# Reshaping a minibinder for a sarcosine oxidase gamma subunit

The target is a protein of the sarcosine oxidase subunit gamma family from Alphaproteobacteria, or possibly one domain of it. Its binding site spans several strands and their neighbouring loops, mixing a tryptophan, prolines and other nonpolar residues with some charged side chains.

Target sequence: MANPLYQPDAAEEPVLSLPAISMLKAAPLGRFSFRGRKAAQDAAAKALGFDLPQQPLTAAESSGKAALWLGPDEWLLLAPEDDTEALQAAMTQAIGDAPHALVDISHRQEALIVTGDKAEWLLNSGIPIDLDVSAFPVGMVTRTLFHKAPVMLWRIGDDSFVVEAWGSFMDYVAGLLAEPATELQAA

The starting design, a 66-residue minibinder: MTNKEKVEAVAQKAKEKYPEFESPILSLLFELEDDTITYKAFDEDGDFLANIVVDPKLHIVKLKRR

The two are predicted to dock like this:
């Protein structure tokens, strides 16, 4: 596990628990949608304590926080839930008058942790991109579609992914992932 | 070829084919069942330029501005 931020929510029942595949709801964490140009990016980096990734499909992680590249002026920022208010204040102060948007989306986003030998197969049922580890290595992250729902997909381990979406889409996402997984119960 | 390598290759082809984009930066969006791949293209400032649709050889076959 390269990222401690996405942890199973111990208070929730697993969505799916089979030998070949585990699908768990992630515990709450601090989430910001950040948009800004260079001045705001540099200021945000100082507040975060590390540089924002500048390459498509990449993430940067440090000191229990992460920044995920979603576009040339857009990042998803992640922090432990308890650090959300302090991070927001620090970023707001550091960025000052530089044009930007910083929106706390902690309570509007939800995530699933999908782990197992069949994780790629399961996700490919609705995410139509090449998810083989040679094409989508550990650490690669993208915004894409799961069927018709916008999601963020992040490979966090050899057999482990985070699928994050707006909360109103999560029942749709989880339900459509659970359907093909019933085929794995045969034996 | 990795998804990152594809993103970079298509960005270069877009720059060549659509000089008005100047230095387009692409993110992966999805692959369609008809073997096309759609990328979202941005300018240096992060403003949306277009969705760029390519064939499996990464030739640009369609441009969608919205």
């Amino acid at each position: 596990m390269a990222n401690p931020l996405y942890q199973p929510d111990a208070a929730e029942e697993p969505v799916l628990s089979l030998p070949a595949i585990s699908m768990l709801k992630a515990a709450p964490l601090g989430r910001f949608s950040f948009r800004g140009r260079k001045a705001a990016q540099d200021a945000a980096a100082k507040a975060l304590g590390f540089d924002l990734p500048q390459q498509p499909l990449t993430a940067a992680e440090s000191s229990g926080k992460a920044a995920l590249w979603l576009g040339p002026d857009e990042w998803l920022l992640l922090a432990p839930e308890d650090d959300t208010e302090a991070l927001q204040a620090a970023m707001t102060q550091a960025i000052g008058d530089a044009p930007h948007a910083l929106v706390d989306i902690s309570h509007r986003q939800e995530a699933l942790i999908v782990t197992g030998d069949k994780a790629e197969w399961l996700l490919n049922s609705g995410i139509p991109i090449d998810l083989d580890v040679s094409a989508f290595p550990v650490g690669m992250v993208t915004r894409t579609l799961f069927h018709k729902a916008p999601v963020m997909l992040w490979r966090i381990g050899d057999d482990s992914f985070v699928v994050e979406a707006w909360g109103s889409f999560m029942d749709y996402v989880a339900g459509l992932l659970a359907e093909p997984a019933t085929e794995l119960q045969a034996a | 070829m990795t998804n990152k390598e594809k993103v970079e290759a298509v960005a270069q082809k877009a720059k060549e084919k659509y000089p008005e984009f100047e230095s387009p930066i692409l993110s992966l969006l999805f692959e369609l069942e008809d073997d096309t791949i759609t990328y979202k293209a941005f300018d240096e400032d992060g403003d949306f330029l277009a969705n760029i649709v390519v064939d499996p050889k990464l030739h640009i076959v369609k441009l969608k501005r919205r």

In the binder's first helix, Asn3 hydrogen bonds to the backbone of target Asp130 and Ala135. The binder's first strand runs past target Trp69, Thr142 and Pro128, its second strand meets Pro72, and an acidic loop reaches Arg37.

All structures and outcomes here are computed rather than measured, with each effect judged by comparing predicted interfaces. Every mutant is made from the running best and compared with it.

## Leu28 to Phe

Changing Leu28 to Phe in the first strand lowers predicted affinity. The leucine rests against target Ile129 while its backbone hydrogen bonds to Thr142. With phenylalanine, the binder cannot be placed reliably, perhaps because a rigid ring fits poorly where the strand lies so close to the target.

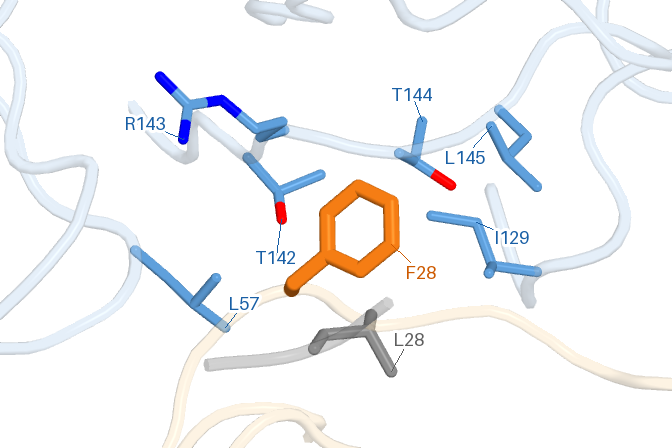
Leu28 to Phe, overlaid on the earlier pose, with the old side chain gray, the new one orange and target residues including Ile129 and Thr142 blue. Here and below, any dashes link polar atoms that lie close in one sampled model; the discussion ignores those that don't recur across predictions.

## Leu26 to Ser and Leu63 to Phe

Together, Leu26 to Ser and Leu63 to Phe are predicted to be very damaging. Leu26, in the first strand, only grazes target Pro56 and Trp69, and Leu63, in the fourth, has no lasting target contact. The mutant has no dependable binding arrangement. Such sparse contacts do not explain the loss, though a disturbed binder fold might.

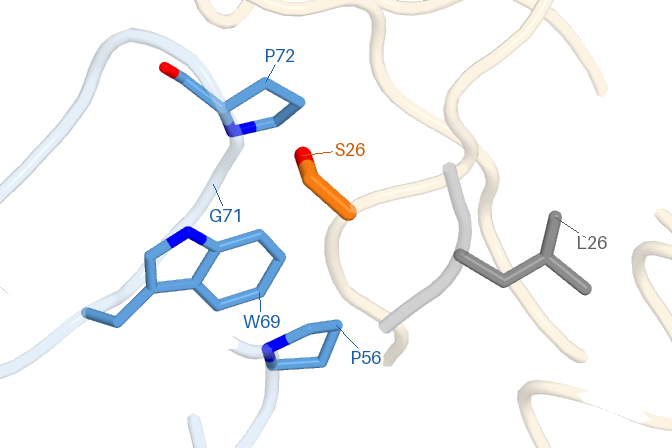
Leu26 to Ser, overlaid on the earlier pose, near target Pro56 and Trp69.

## Asn3 to Leu and Ile25 to Val

Predicted affinity is much lower with Asn3 to Leu and Ile25 to Val. Leucine lacks the amide that Asn3 offers the target backbone around Asp130 and Ala135, while valine shortens a first-strand side chain lying against Trp69 and Pro72. The new complex is too uncertain to read, and either substitution could be responsible.

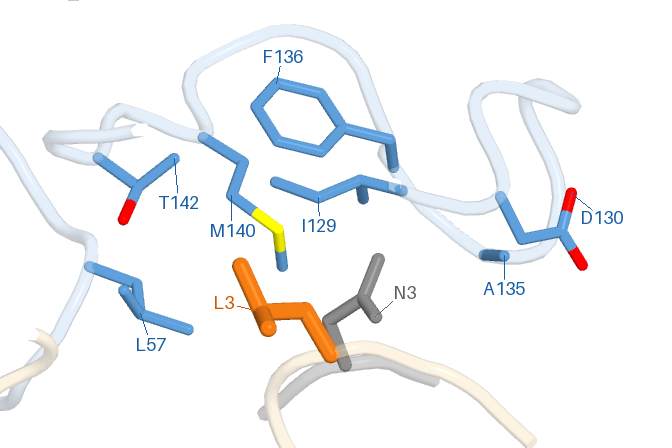
Asn3 to Leu beside target Asp130, Ala135 and Met140.

## Asn3 to His

On its own, Asn3 to His is predicted to be strongly damaging. Histidine can form hydrogen bonds, but its shape and reach differ from asparagine's, and no convincing docking emerges. In this design, the interface may depend on how precisely the amide meets the backbone of target Asp130 and Ala135.

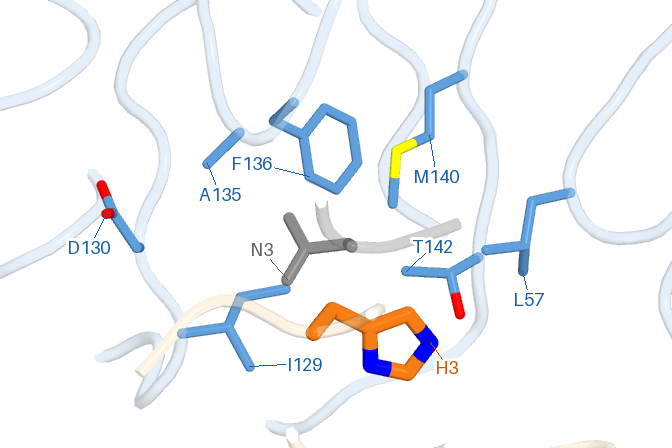
Asn3 to His among target Asp130, Ala135 and Phe136.

## Asn3 to Phe

Asn3 to Phe also gives much lower predicted affinity. A phenyl ring has no polar atoms to take over the side-chain hydrogen bonds to the target loop, a plausible reason why the binder's position becomes uncertain. The starting design remains the running best.

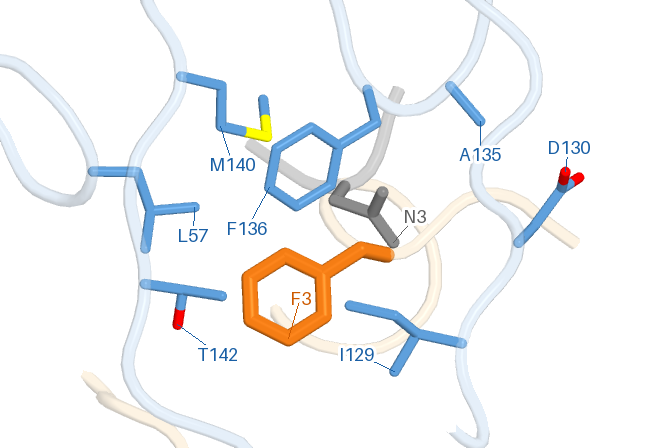
Asn3 to Phe with target Ala135, Phe136 and Met140.

## Phe42 to Trp

Replacing Phe42 with Trp in the second strand gives higher predicted affinity. Phenylalanine touches target Pro72, whereas tryptophan also reaches Trp69 and Gly71. Its broader ring probably covers this patch more fully, helped by a glycine that has no side chain to get in the way. This mutant becomes the running best.

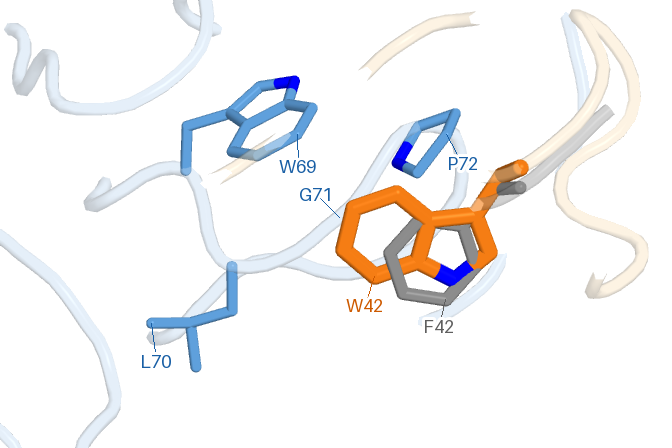
Phe42 to Trp against target Trp69, Gly71 and Pro72.

## Val7 to Phe and Glu44 to Asp

Combining Val7 to Phe with Glu44 to Asp sharply lowers predicted affinity. In the first helix, Phe7 keeps valine's contact with target Pro56 and adds Leu57. In the loop, the shorter Asp44 gives up a faint touch on Pro72.

Meanwhile, binder Asn3 meets target Leu57 and loses both its hydrogen bond to Asp130 and its backbone pairing with Ala135. The ring may displace the helix, although the two substitutions are not tested separately.

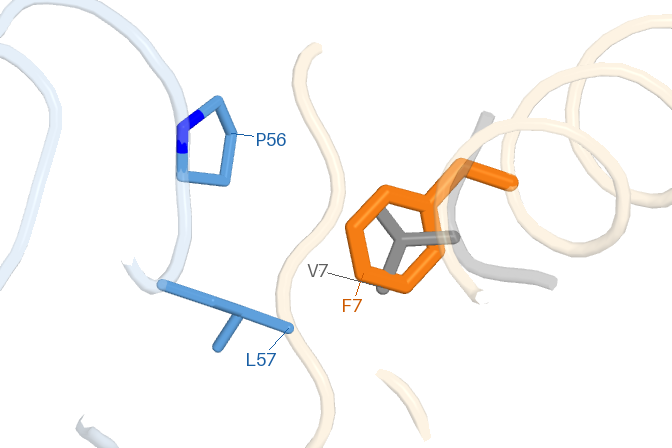
Val7 to Phe next to target Pro56 and Leu57.

## Leu29 to Phe and Glu31 to Asp

The first-strand pair Leu29 to Phe and Glu31 to Asp is predicted to be damaging. Position 29 trades a backbone hydrogen bond to target Thr144 for packing against Thr144 and Leu145. Position 31 loses its backbone pairing with Pro128 and its contact with Ile129, and merely brushes Leu145.

Elsewhere, binder Thr2 and Leu32 gain contacts while Val7, Ile25 and Phe30 lose some. The added packing apparently cannot make up for the disrupted strand.

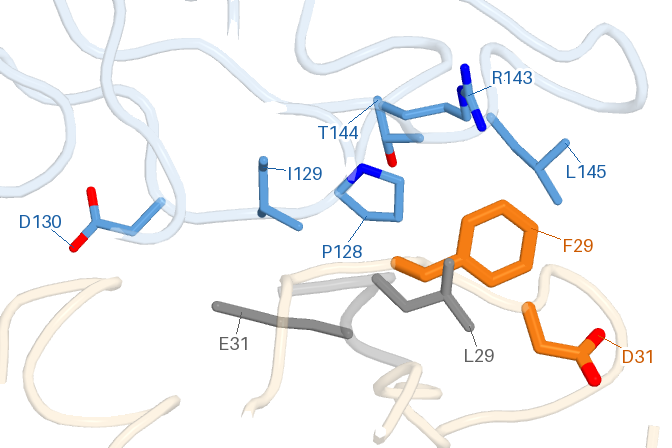
Leu29 to Phe and Glu31 to Asp along target Pro128, Ile129, Thr144 and Leu145.

## Lys4 to Met and Ser27 to Asp

Lys4 to Met with Ser27 to Asp is predicted to be advantageous. In the first helix, lysine only skims target Gln55, Pro56 and Leu57, while methionine settles against them, as might suit a flexible, uncharged side chain. In the first strand, Asp27 keeps serine's contact with Trp69 and adds Pro56.

The gain comes although binder Val7 leaves Pro56, Ile25 leaves Pro72 and Leu28 loses its hydrogen bond to Thr142. Neither substitution can be credited alone, and both are carried forward.

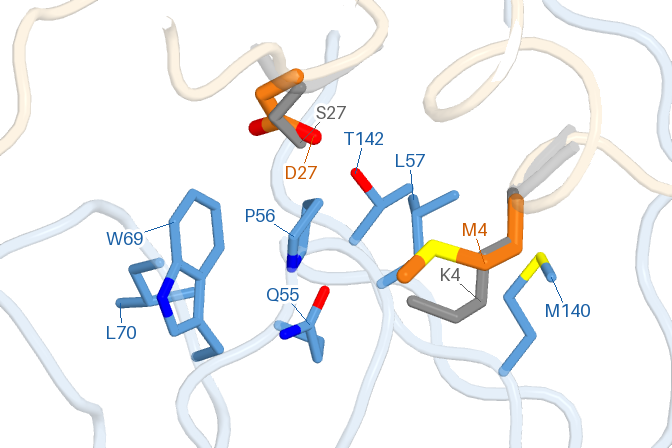
Lys4 to Met and Ser27 to Asp with target Gln55, Pro56, Leu57 and Trp69.

## Phe30 to Lys and Leu32 to Asn

Predicted affinity is higher after Phe30 to Lys and Leu32 to Asn, both in the first strand. Local contacts offer little explanation: position 30 still lies against target Pro128, and position 32 still has no stable partner. Polar side chains may simply suit these positions better if they are partly exposed.

In the helix, binder Met4 exchanges target Gln55 for Pro137 and Met140, and Val7 regains Pro56. Asn3 loses its hydrogen bond to Asp130 and its packing against Ala135. Both substitutions join the running best.

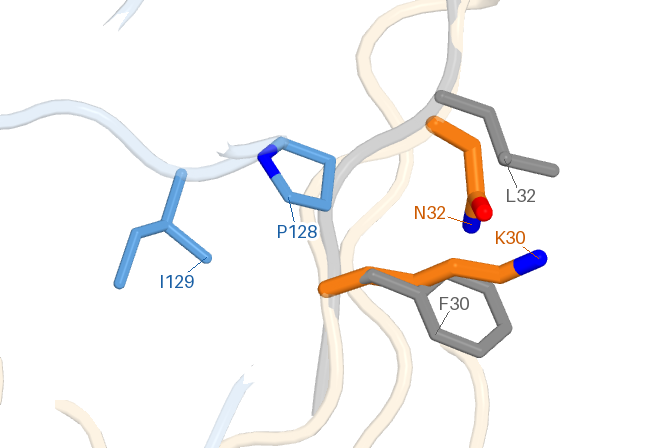
Phe30 to Lys and Leu32 to Asn with target Pro128 and Ile129.

## Asn3 to Asp

Swapping Asn3 for Asp lowers predicted affinity. The backbone pairing with target Ala135 and the contact with Met140 survive, but the side-chain hydrogen bond to Ala135 gives way to simple packing. Aspartate has nearly the same shape as asparagine but cannot donate to a backbone carbonyl, which, along with its charge, probably accounts for the loss.

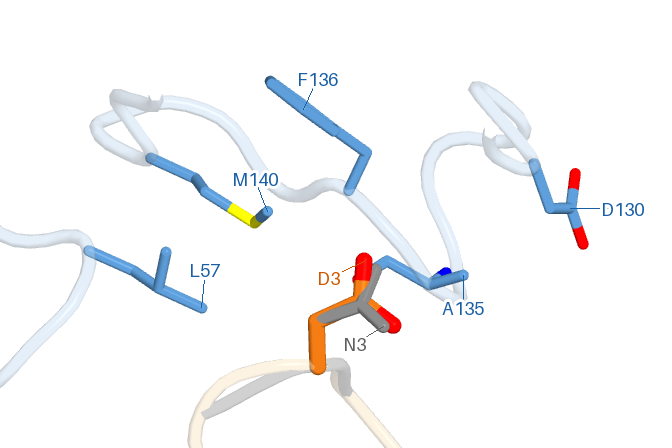
Asn3 to Asp beside target Ala135 and Met140.

## Asp27 to Phe and Asp45 to Gln

A mutant carrying Asp27 to Phe and Asp45 to Gln has far lower predicted affinity. Previously, Asp27 sits against target Trp69, and the loop residue Asp45 holds Arg37 through a salt bridge and a backbone hydrogen bond. The mutant adds bulk at one site and removes charge at the other, and its placement is too doubtful to show which matters.

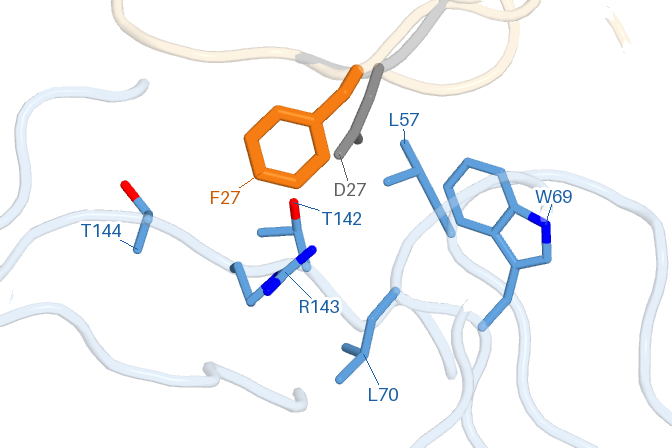
Asp27 to Phe near target Trp69, Leu70 and Thr142.

## Asp27 to Phe

Asp27 to Phe alone is predicted to be severely damaging. Again no reliable complex forms, so this substitution is enough to cause a large loss, and the effect of Gln45 stays unknown. Serine and aspartate both fit beside target Trp69, suggesting that there is room only for a small residue.

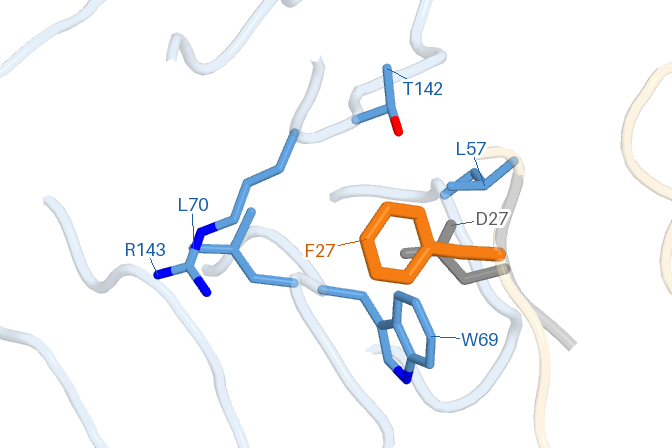
Asp27 to Phe among target Leu57, Trp69 and Arg143.

## Thr2 to Ser and Ile25 to Phe

With Thr2 to Ser and Ile25 to Phe, predicted affinity is much lower. Near the binder's N-terminus, Ser2 keeps threonine's contact with target Pro137. Phe25 retains Trp69 and adds Pro56 and Pro72, while binder Asp45 loses its backbone hydrogen bond to Arg37. The ring might unsettle the acidic loop, but the contacts do not clearly explain so large a drop.

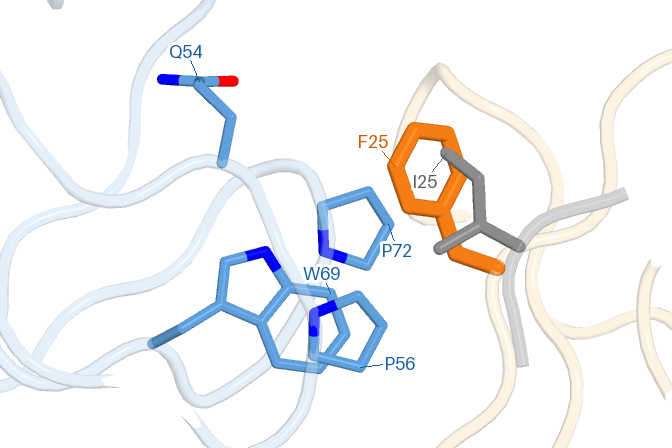
Ile25 to Phe against target Pro56, Trp69 and Pro72.

## Asn3 to His and Glu31 to Gln

Asn3 to His paired with Glu31 to Gln is predicted to be tolerated, with little net change. His3 keeps the backbone pairing with target Ala135, moves its side-chain hydrogen bond to the Asp130 backbone, and nestles against Ala135, Phe136 and Met140. Gln31 preserves glutamate's contacts while removing a negative charge close to Asp130.

Histidine's predicted cost in the starting design therefore seems to depend on context, whether Gln31 or the substitutions adopted since. The running best is unchanged.

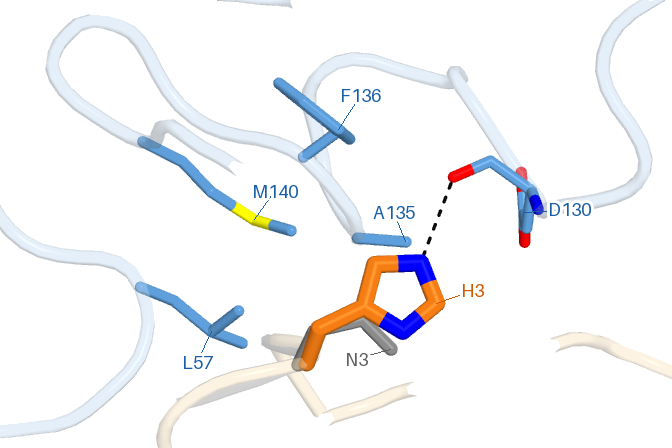
Asn3 to His with target Asp130, Ala135, Phe136 and Met140.

## Met4 to Arg and Leu26 to Ile

Met4 to Arg and Leu26 to Ile leave predicted affinity about the same. Arginine keeps target Leu57 and Met140 and exchanges Pro137 for Gln55 and Pro56, its long stem perhaps standing in for methionine. Position 26 stays at the fringe of the interface.

Binder Asn3 regains its hydrogen bond to target Asp130, but Trp42 loses Gly71 and Asp45 loses its salt bridge. These shifts may cancel, and neither substitution is kept.

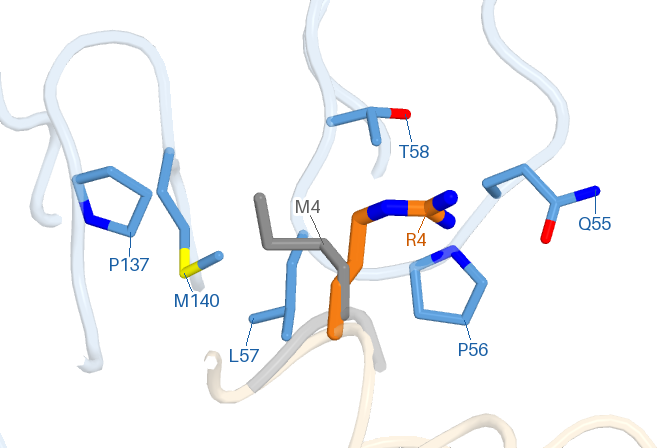
Met4 to Arg among target Gln55, Pro56, Leu57 and Met140.

## Lys30 to Arg

Lys30 to Arg is predicted to be neutral. Both long, positive side chains lean on target Pro128, and arginine finds no additional partner. Lysine stays in the running best.

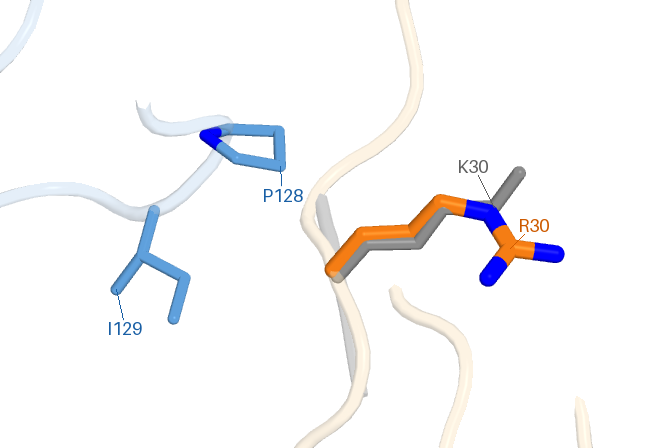
Lys30 to Arg beside target Pro128 and Ile129.

## Asp27 to Tyr and Asp47 to Glu

Asp27 to Tyr with Asp47 to Glu is predicted to be highly damaging. Beforehand, Asp27 contacts target Trp69, while the loop residue Asp47 scarcely reaches Arg37. The mutant yields no trustworthy arrangement. Crowding by tyrosine would match the result with phenylalanine, though Glu47 may contribute.

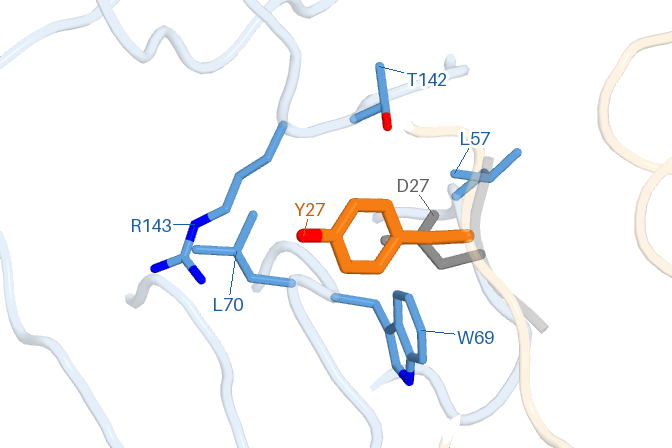
Asp27 to Tyr near target Leu57, Trp69 and Thr142.

## The final design

The overall best carries Lys4 to Met, Ser27 to Asp, Phe30 to Lys, Leu32 to Asn and Phe42 to Trp. Its predicted affinity is much higher than that of the starting design, and its interface is modelled with confidence.

Final sequence: MTNMEKVEAVAQKAKEKYPEFESPILDLLKENEDDTITYKAWDEDGDFLANIVVDPKLHIVKLKRR

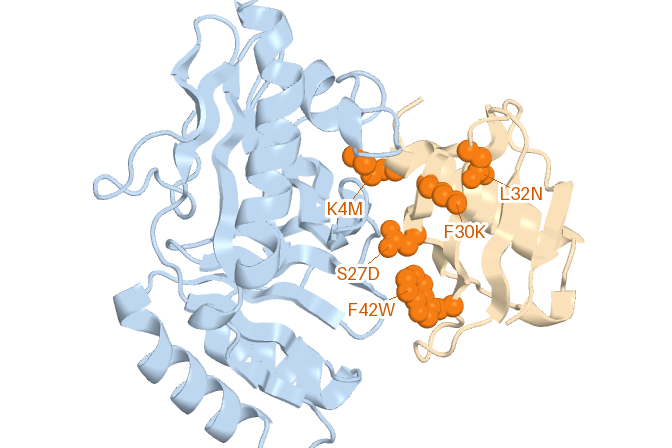
The whole final complex, with the target pale blue, the binder pale orange and side chains that differ from the start as orange spheres.

## What this target wants from a binder

In the binder's first helix, the predictions favor a hydrogen bond donor at position 3, facing the backbone around target Ala135. Asparagine is the most dependable choice, with histidine tolerated in only one setting. A long side chain such as methionine suits position 4, against target Leu57 and Met140, and a compact valine at position 7 meets Pro56.

Along the first strand, they favor Ile25 and a small residue at position 27 beside target Trp69, Leu28 against Ile129, and backbone pairing between position 31 and Pro128. Lysine or arginine serves at position 30, accompanied by a polar Asn32. Further along, Trp42 covers target Trp69, Gly71 and Pro72, giving the only predicted gain traced to a single substitution, and Asp45 supplies a negative partner for Arg37.

The predictions argue against aromatic rings at positions 27 and 28, and against losing the donor at position 3. Phenylalanine at positions 7, 25 and 29 is also suspect, though it is tried there only alongside other substitutions. Each of those rings gains packing while hydrogen bonds involving the backbone are lost, so added bulk looks worthwhile only where that network survives.